Engineer: A lone cysteine sits on the helix at this site, beside a strand edge dotted with acidic residues. The target is a thioredoxin family protein from the Terrabacteria group: MDVLLLTQNDCGFCTQAKELLARLSGEYGFSVSTLDLNSTGGQALAMCGGVLFPPGIFLDGEPFSYGRPSERKLRREIERRLRSVQGDAHAIP

The starting antibody Fv is: VH: EVKLEESGGGLVQPGGSMKLSCVASGFTESIYFINWVRQSPEKGLEWVAEILIIVRSLVTYYAESVKGRFTISSDKSKRSVYLQMNNLRAEDTGIYFCSLEVPPFDYWGQGTLVTVSS VL: QAVVTQESALTTSPGETVTLTCRSSTGAVTTANEPNWVQEKPDHLFTGLIGGISDRAPGVPARFSGSLIGDKAALTITGAQTDDEAIYFCALRYNGHLVFGGGTKLTVL

This is the structural model for those sequences.
């Protein structure tokens, strides 16, 4: 599972999201990529993902949320995705 | 470990065509960007094209000097990116590198030589 | 149209601190320019060092650090080593276009 944080300077919710994702990354073992909203890639991603206000959070490349972060919603979705990845070990070639 | 392998370079006459390939491996991220960059004694490092790999879309950018002649494309399932180069000119001669950005980090391949000469 | 300017050459000594700079012709360097630093060693061996202004790539020694200083991006080597002798490129992005500087040749004597 990979997480991308779309962020910008002087953004209180971006700071909260960074801190939250750092904590959850340590707990669940996923990596976090960061991209500035004002960069060319950041603008393209915001457009594609419907991000109206920073921060934007993308899980496995899919838009998940923008604006005020929610730890409860993040934990629920992270756990759901990690449970799905742990599929039947007998299915591995 | 992230690994990039370029291929497809060689000798070609002016006006000719060539297709470069870049295979990227050793990463799992779903959003990543691939750049082609060329190096020559006359111009140093010169950016050529970029493709932004986003699960739901692709976004491409081209240097003005190659726009209309070069096309960047991808095969997401193979984590491969291609540079189709048409109507080649002597000034397109150089070592062509692909670089992978997994934001914010860049990784570089070893390059493939393209020589455009009569 | 943007021009990225770097020192053409710098000389330092083992153990010294040296700072390489990266200037944009369009104004102050910001996060929107996505400043990054790449090291070139012989023969054409490129290694990404710094992205996102100050984020050190995995495996890059801690003596390398990136920052914004005034209107410029900067790469600082704290305690230079002889194997840091290389060419260092910075790159800045403008509306999807990536522009490289001319590179700084660092000599460590």

Analyst: All structures and outcomes here are computed predictions, not experimental measurements. Numbering is sequential along each chain. HC and LC mark the antibody's heavy and light chains, and unprefixed residues are the target's.

Engineer: What comes of the swaps HC E29D/F33I/R56Q with LC R93F?

Analyst: They score below the start, which remains the reference. No reliable pose emerges. Originally, in CDR-H1, HC E29 hydrogen-bonds to target S31 and HC F33 packs against L35 and G41, while the two arginines only graze the target. Smaller side chains may fall short, but the four swaps can't be separated.

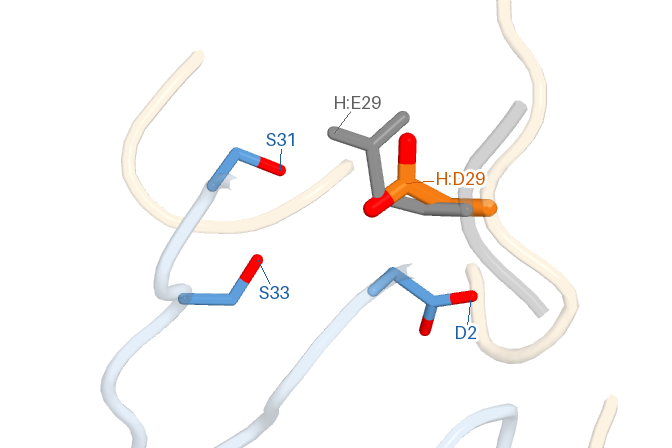
HC E29D laid onto the earlier pose near target D2, S31 and S33, with the old side chain gray, the new orange and target residues blue. Each close-up shows one of several predicted models, with close polar atoms joined by dashes; the text counts only contacts that most of the models share.

Engineer: And HC E101R with LC A57I?

Analyst: The modelled interaction gets much stronger, making this the reference. Neither position had a steady contact, and now HC R101 in CDR-H3 merely brushes L35. Elsewhere, HC I31 gains F58 and HC I54 gains C48. Trading an acid for a base may suit this acidic surface, though the effect looks indirect and neither swap is isolated.

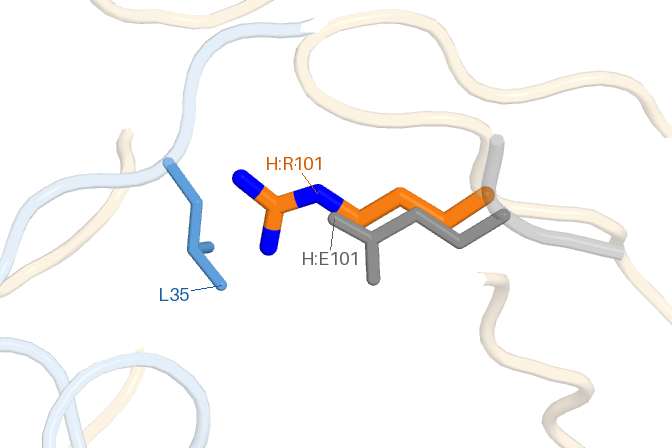
HC E101R with target L35.

Engineer: How does HC P103T with LC A32P fare?

Analyst: It is inferior by the score. HC T103, like the proline, hydrogen-bonds to the T34 backbone and packs against L35. LC P32 in CDR-L1 keeps N38 and adds D36. However, hydrogen bonds from HC E29 to S31 and LC T31 to D36 disappear, perhaps because moving prolines reshapes the loops.

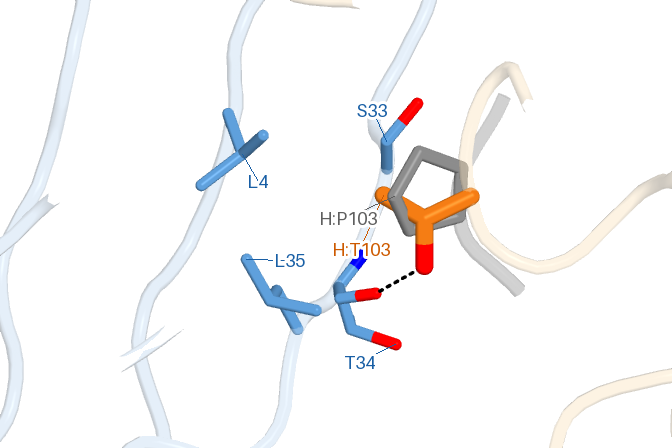
HC P103T with target L4, S33, T34 and L35.

Engineer: What about HC S30G/R56K?

Analyst: The calculation strongly disfavors it. HC S30 holds D2 through backbone and side-chain hydrogen bonds, whereas glycine only skims D60 and G61. In CDR-H2, lysine fails to keep the salt bridge HC R56 makes with E62 in the reference. Neighboring CDR-H1 contacts go too, and the losses apparently outweigh a few gains elsewhere.

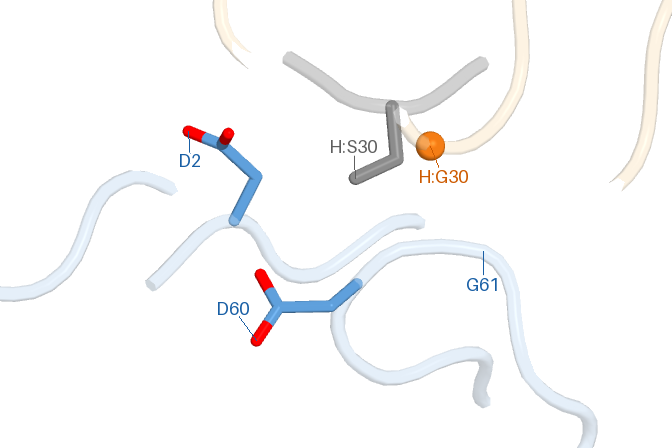
HC S30G with target D2, D60 and G61.

Engineer: What does HC I54M with LC T31S do?

Analyst: It scores far above the reference and replaces it. HC M54 in CDR-H2 lies against L45 and C48, as isoleucine does, and LC S31 preserves the D36 hydrogen bond. HC S30 loses its packing against D60. Flexible methionine may fit the hydrophobic helix face better, but the contacts alone don't explain the gain.

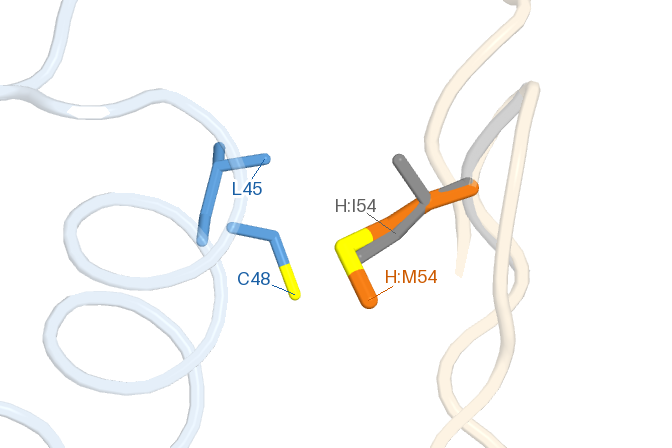
HC I54M with target L45 and C48.

Engineer: And LC S31T/R93H?

Analyst: The score is essentially unchanged, so the reference stays. Threonine keeps the D36 hydrogen bond and adds packing there, while neither side chain at LC 93 in CDR-L3 makes steady contact. This hints that methionine drives the previous gain, although the histidine clouds the comparison.

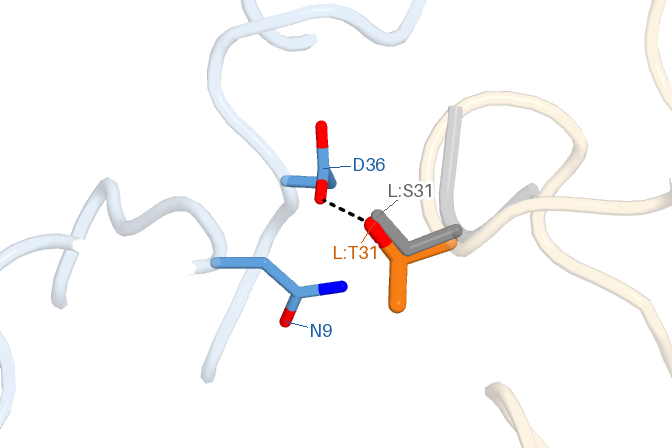
LC S31T with target N9 and D36.

Engineer: What happens with HC E29S/M54V/P103H and LC R93N?

Analyst: The result is far inferior by the score, with no dependable pose. Three contacting residues change together: HC E29 at S31, HC M54 on the helix and HC P103 at T34 and L35. Any of these swaps could be responsible.

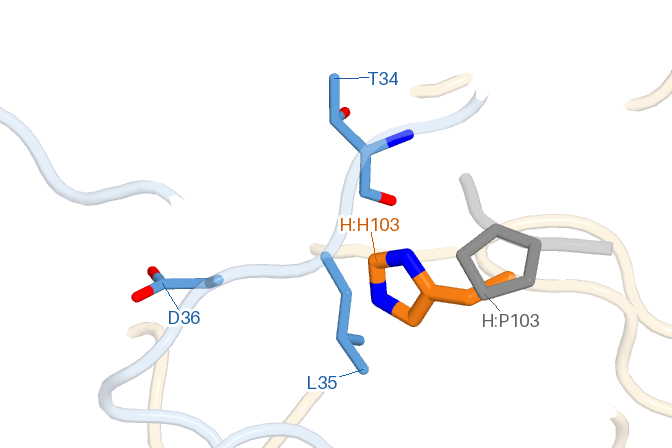
HC P103H with target T34, L35 and D36.

Engineer: How about HC F33G with LC A32T?

Analyst: This scores far below the reference, and the model can't place the antibody with confidence. Glycine removes the ring covering L35 and G41, plausibly leaving a gap. LC A32, which rests against N38, also changes, so the blame is uncertain.

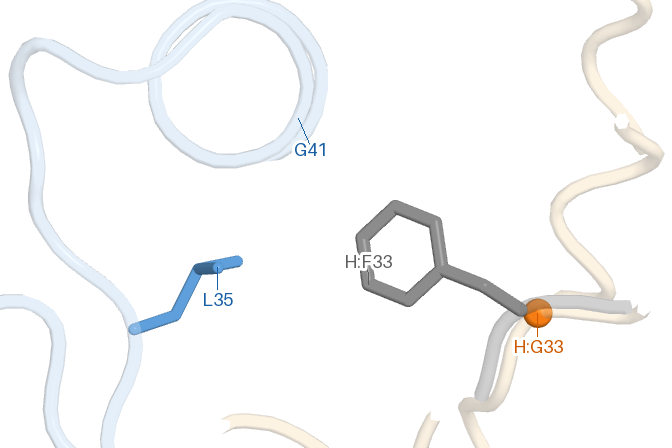
HC F33G laid onto the earlier pose near target L35 and G41.

Engineer: Where does HC I31L/S57D/P104Y with LC Y94R land?

Analyst: The modelled interaction gets much weaker. HC L31 retains isoleucine's partners, L4, L45, F58 and G61. HC D57 moves from grazing C48 to packing against it, HC Y104 reaches L35 and the D36 backbone, and LC R94 loses tyrosine's faint touch on T40. Meanwhile HC E29 and HC S30 lose their hydrogen bonds to S31 and D2, which the new contacts seem unable to replace.

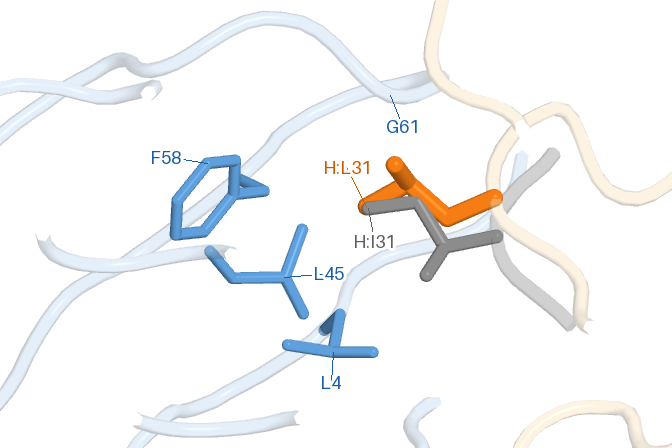
HC I31L with target L4, L45, F58 and G61.

Engineer: And HC V55F with LC S31N?

Analyst: The calculation disfavors the pair. HC F55 in CDR-H2 extends valine's G61 contact to E62, but the HC R56 salt bridge there is lost, possibly through crowding. LC N31 touches D36 without serine's hydrogen bond. Both changes appear to trade a polar bond for simple packing.

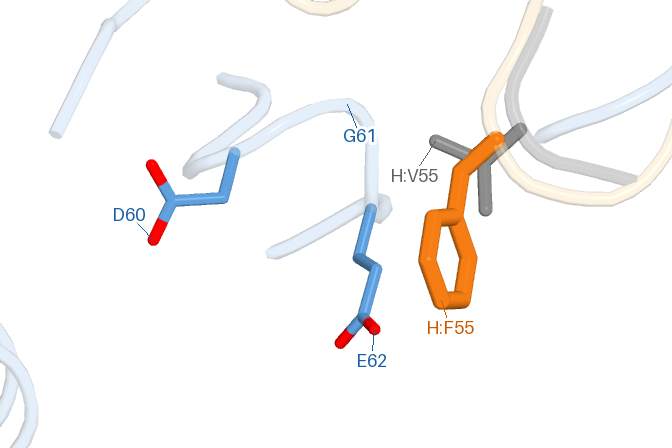
HC V55F with target D60, G61 and E62.

Engineer: What about HC R56Y/V102I with LC R93H/Y94L?

Analyst: This round is superior by the score and becomes the reference. HC Y56 replaces the E62 salt bridge with a hydrogen bond, so a positive charge seems unnecessary there. HC I102 grazes S33 as valine does, and neither LC H93 nor LC L94 makes steady contact. LC S31 gains a hydrogen bond to N9, while LC G96 loses its backbone bond to T40. No single swap can claim the credit.

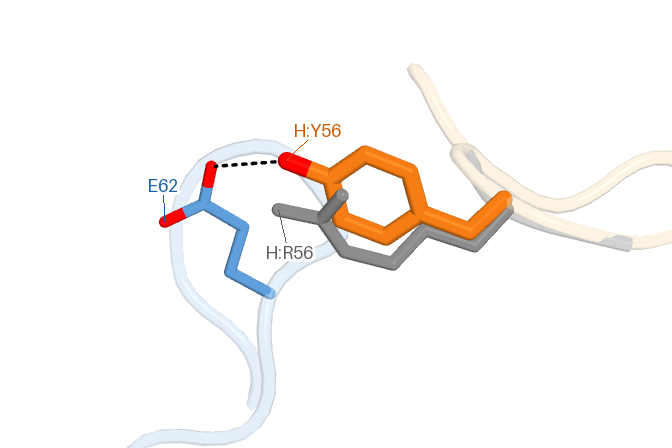
HC R56Y with target E62.

Engineer: How does HC Y56L/V59Y/I102A/P103Y compare?

Analyst: It scores far below the reference. HC L56 cannot hydrogen-bond to E62, and HC A102 no longer reaches S33. HC Y103 keeps L35, but its backbone bond shifts from T34 to S33. HC Y59 packs against C48, where valine only skims A44. HC E29 also loses S31 and HC F33 loses L35, suggesting a disturbed fit along the strand.

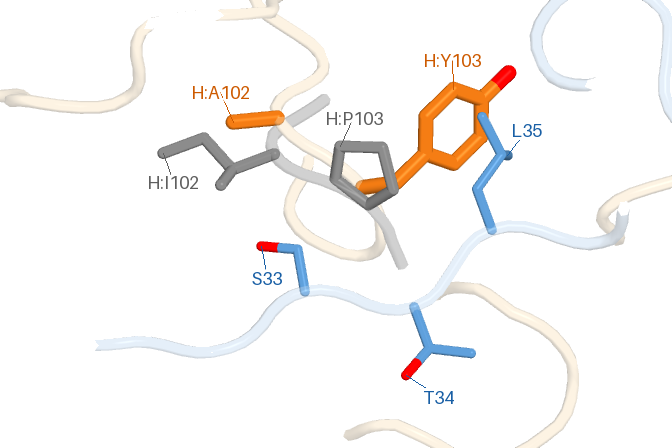
HC P103Y and HC I102A with target S33, T34 and L35.

Engineer: And HC P104S with LC G96P?

Analyst: The modelled interaction weakens sharply. Before and after, these positions only brush T34 and T40, respectively. Yet HC P103 loses its backbone bond to T34, HC S30 its backbone bond to D2, and HC E29 its bond to S31. Proline and glycine strongly influence loop shape, so they may position other residues.

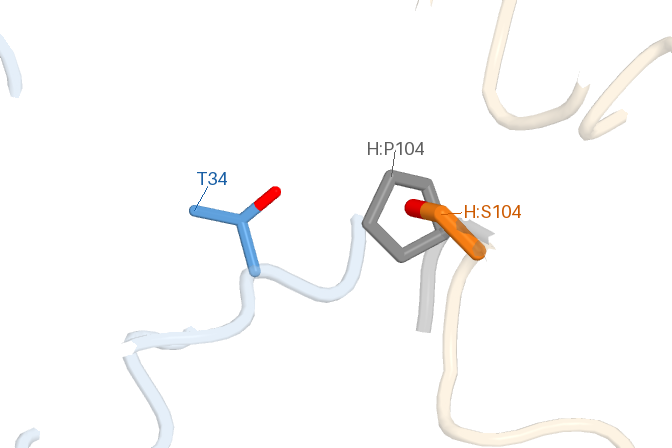
HC P104S with target T34.

Engineer: What comes of HC V55E/I102H/P103H/P104L?

Analyst: It is heavily disfavored by the calculation, and no trustworthy pose results. The swaps remove both CDR-H3 prolines beside T34 and replace the valine at G61 with an acid, near D60 and E62. Loop distortion and charge repulsion are both plausible.

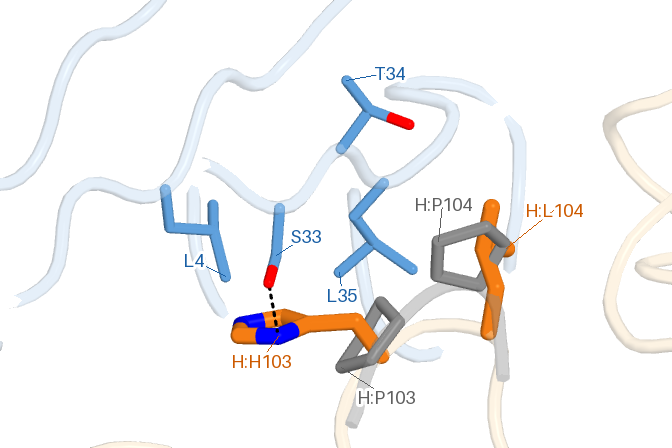
HC P103H and HC P104L with target L4, S33, T34 and L35.

Engineer: And HC I31V with LC S31K?

Analyst: That is inferior by the score. One carbon shorter, HC V31 keeps L4 but loses L45, F58 and G61. LC K31 rests against N9 and D36 without serine's hydrogen bonds, despite the acidic partner. Either loss could matter.

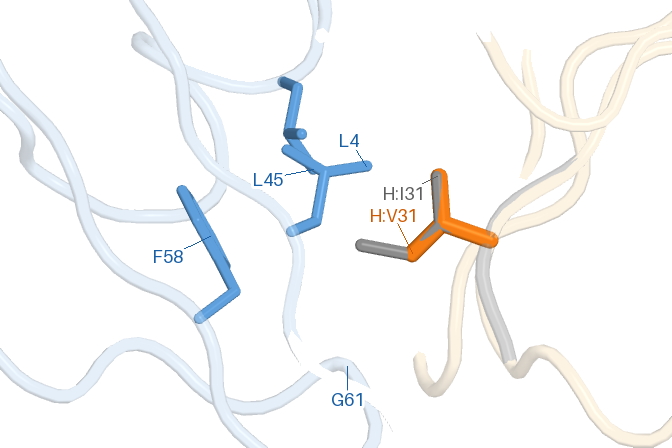
HC I31V with target L4, L45, F58 and G61.

Engineer: Which design comes out best overall?

Analyst: The one carrying HC I54M/R56Y/E101R/V102I and LC T31S/A57I/R93H/Y94L. It scores far above the start, with a confidently predicted interface: VH: EVKLEESGGGLVQPGGSMKLSCVASGFTESIYFINWVRQSPEKGLEWVAEILIMVYSLVTYYAESVKGRFTISSDKSKRSVYLQMNNLRAEDTGIYFCSLRIPPFDYWGQGTLVTVSS VL: QAVVTQESALTTSPGETVTLTCRSSTGAVTSANEPNWVQEKPDHLFTGLIGGISDRIPGVPARFSGSLIGDKAALTITGAQTDDEAIYFCALHLNGHLVFGGGTKLTVL

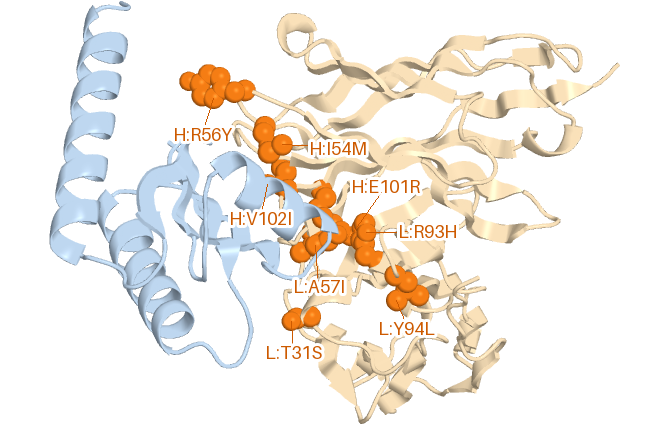
The whole final complex, with the target pale blue, the binder pale orange and side chains differing from the start as orange spheres.

Engineer: So what does this target want from a binder?

Analyst: The predictions favor hydrophobic side chains over its nonpolar patch: isoleucine at HC 31 for L4, L45 and F58, phenylalanine at HC 33 for L35 and G41, and methionine at HC 54 for L45 and C48. Around that patch they favor hydrogen bonds: HC E29 to S31, HC S30 to D2, tyrosine or arginine at HC 56 for E62, and a small hydroxyl side chain at LC 31 for D36. HC P103 supplies a backbone bond to T34, and the best designs carry arginine at HC 101.

Since every round combines swaps, these preferences are inferences. The predictions argue against shrinking the CDR-H1 side chains, replacing the CDR-H3 prolines, or adding bulk at the expense of the surrounding hydrogen bonds.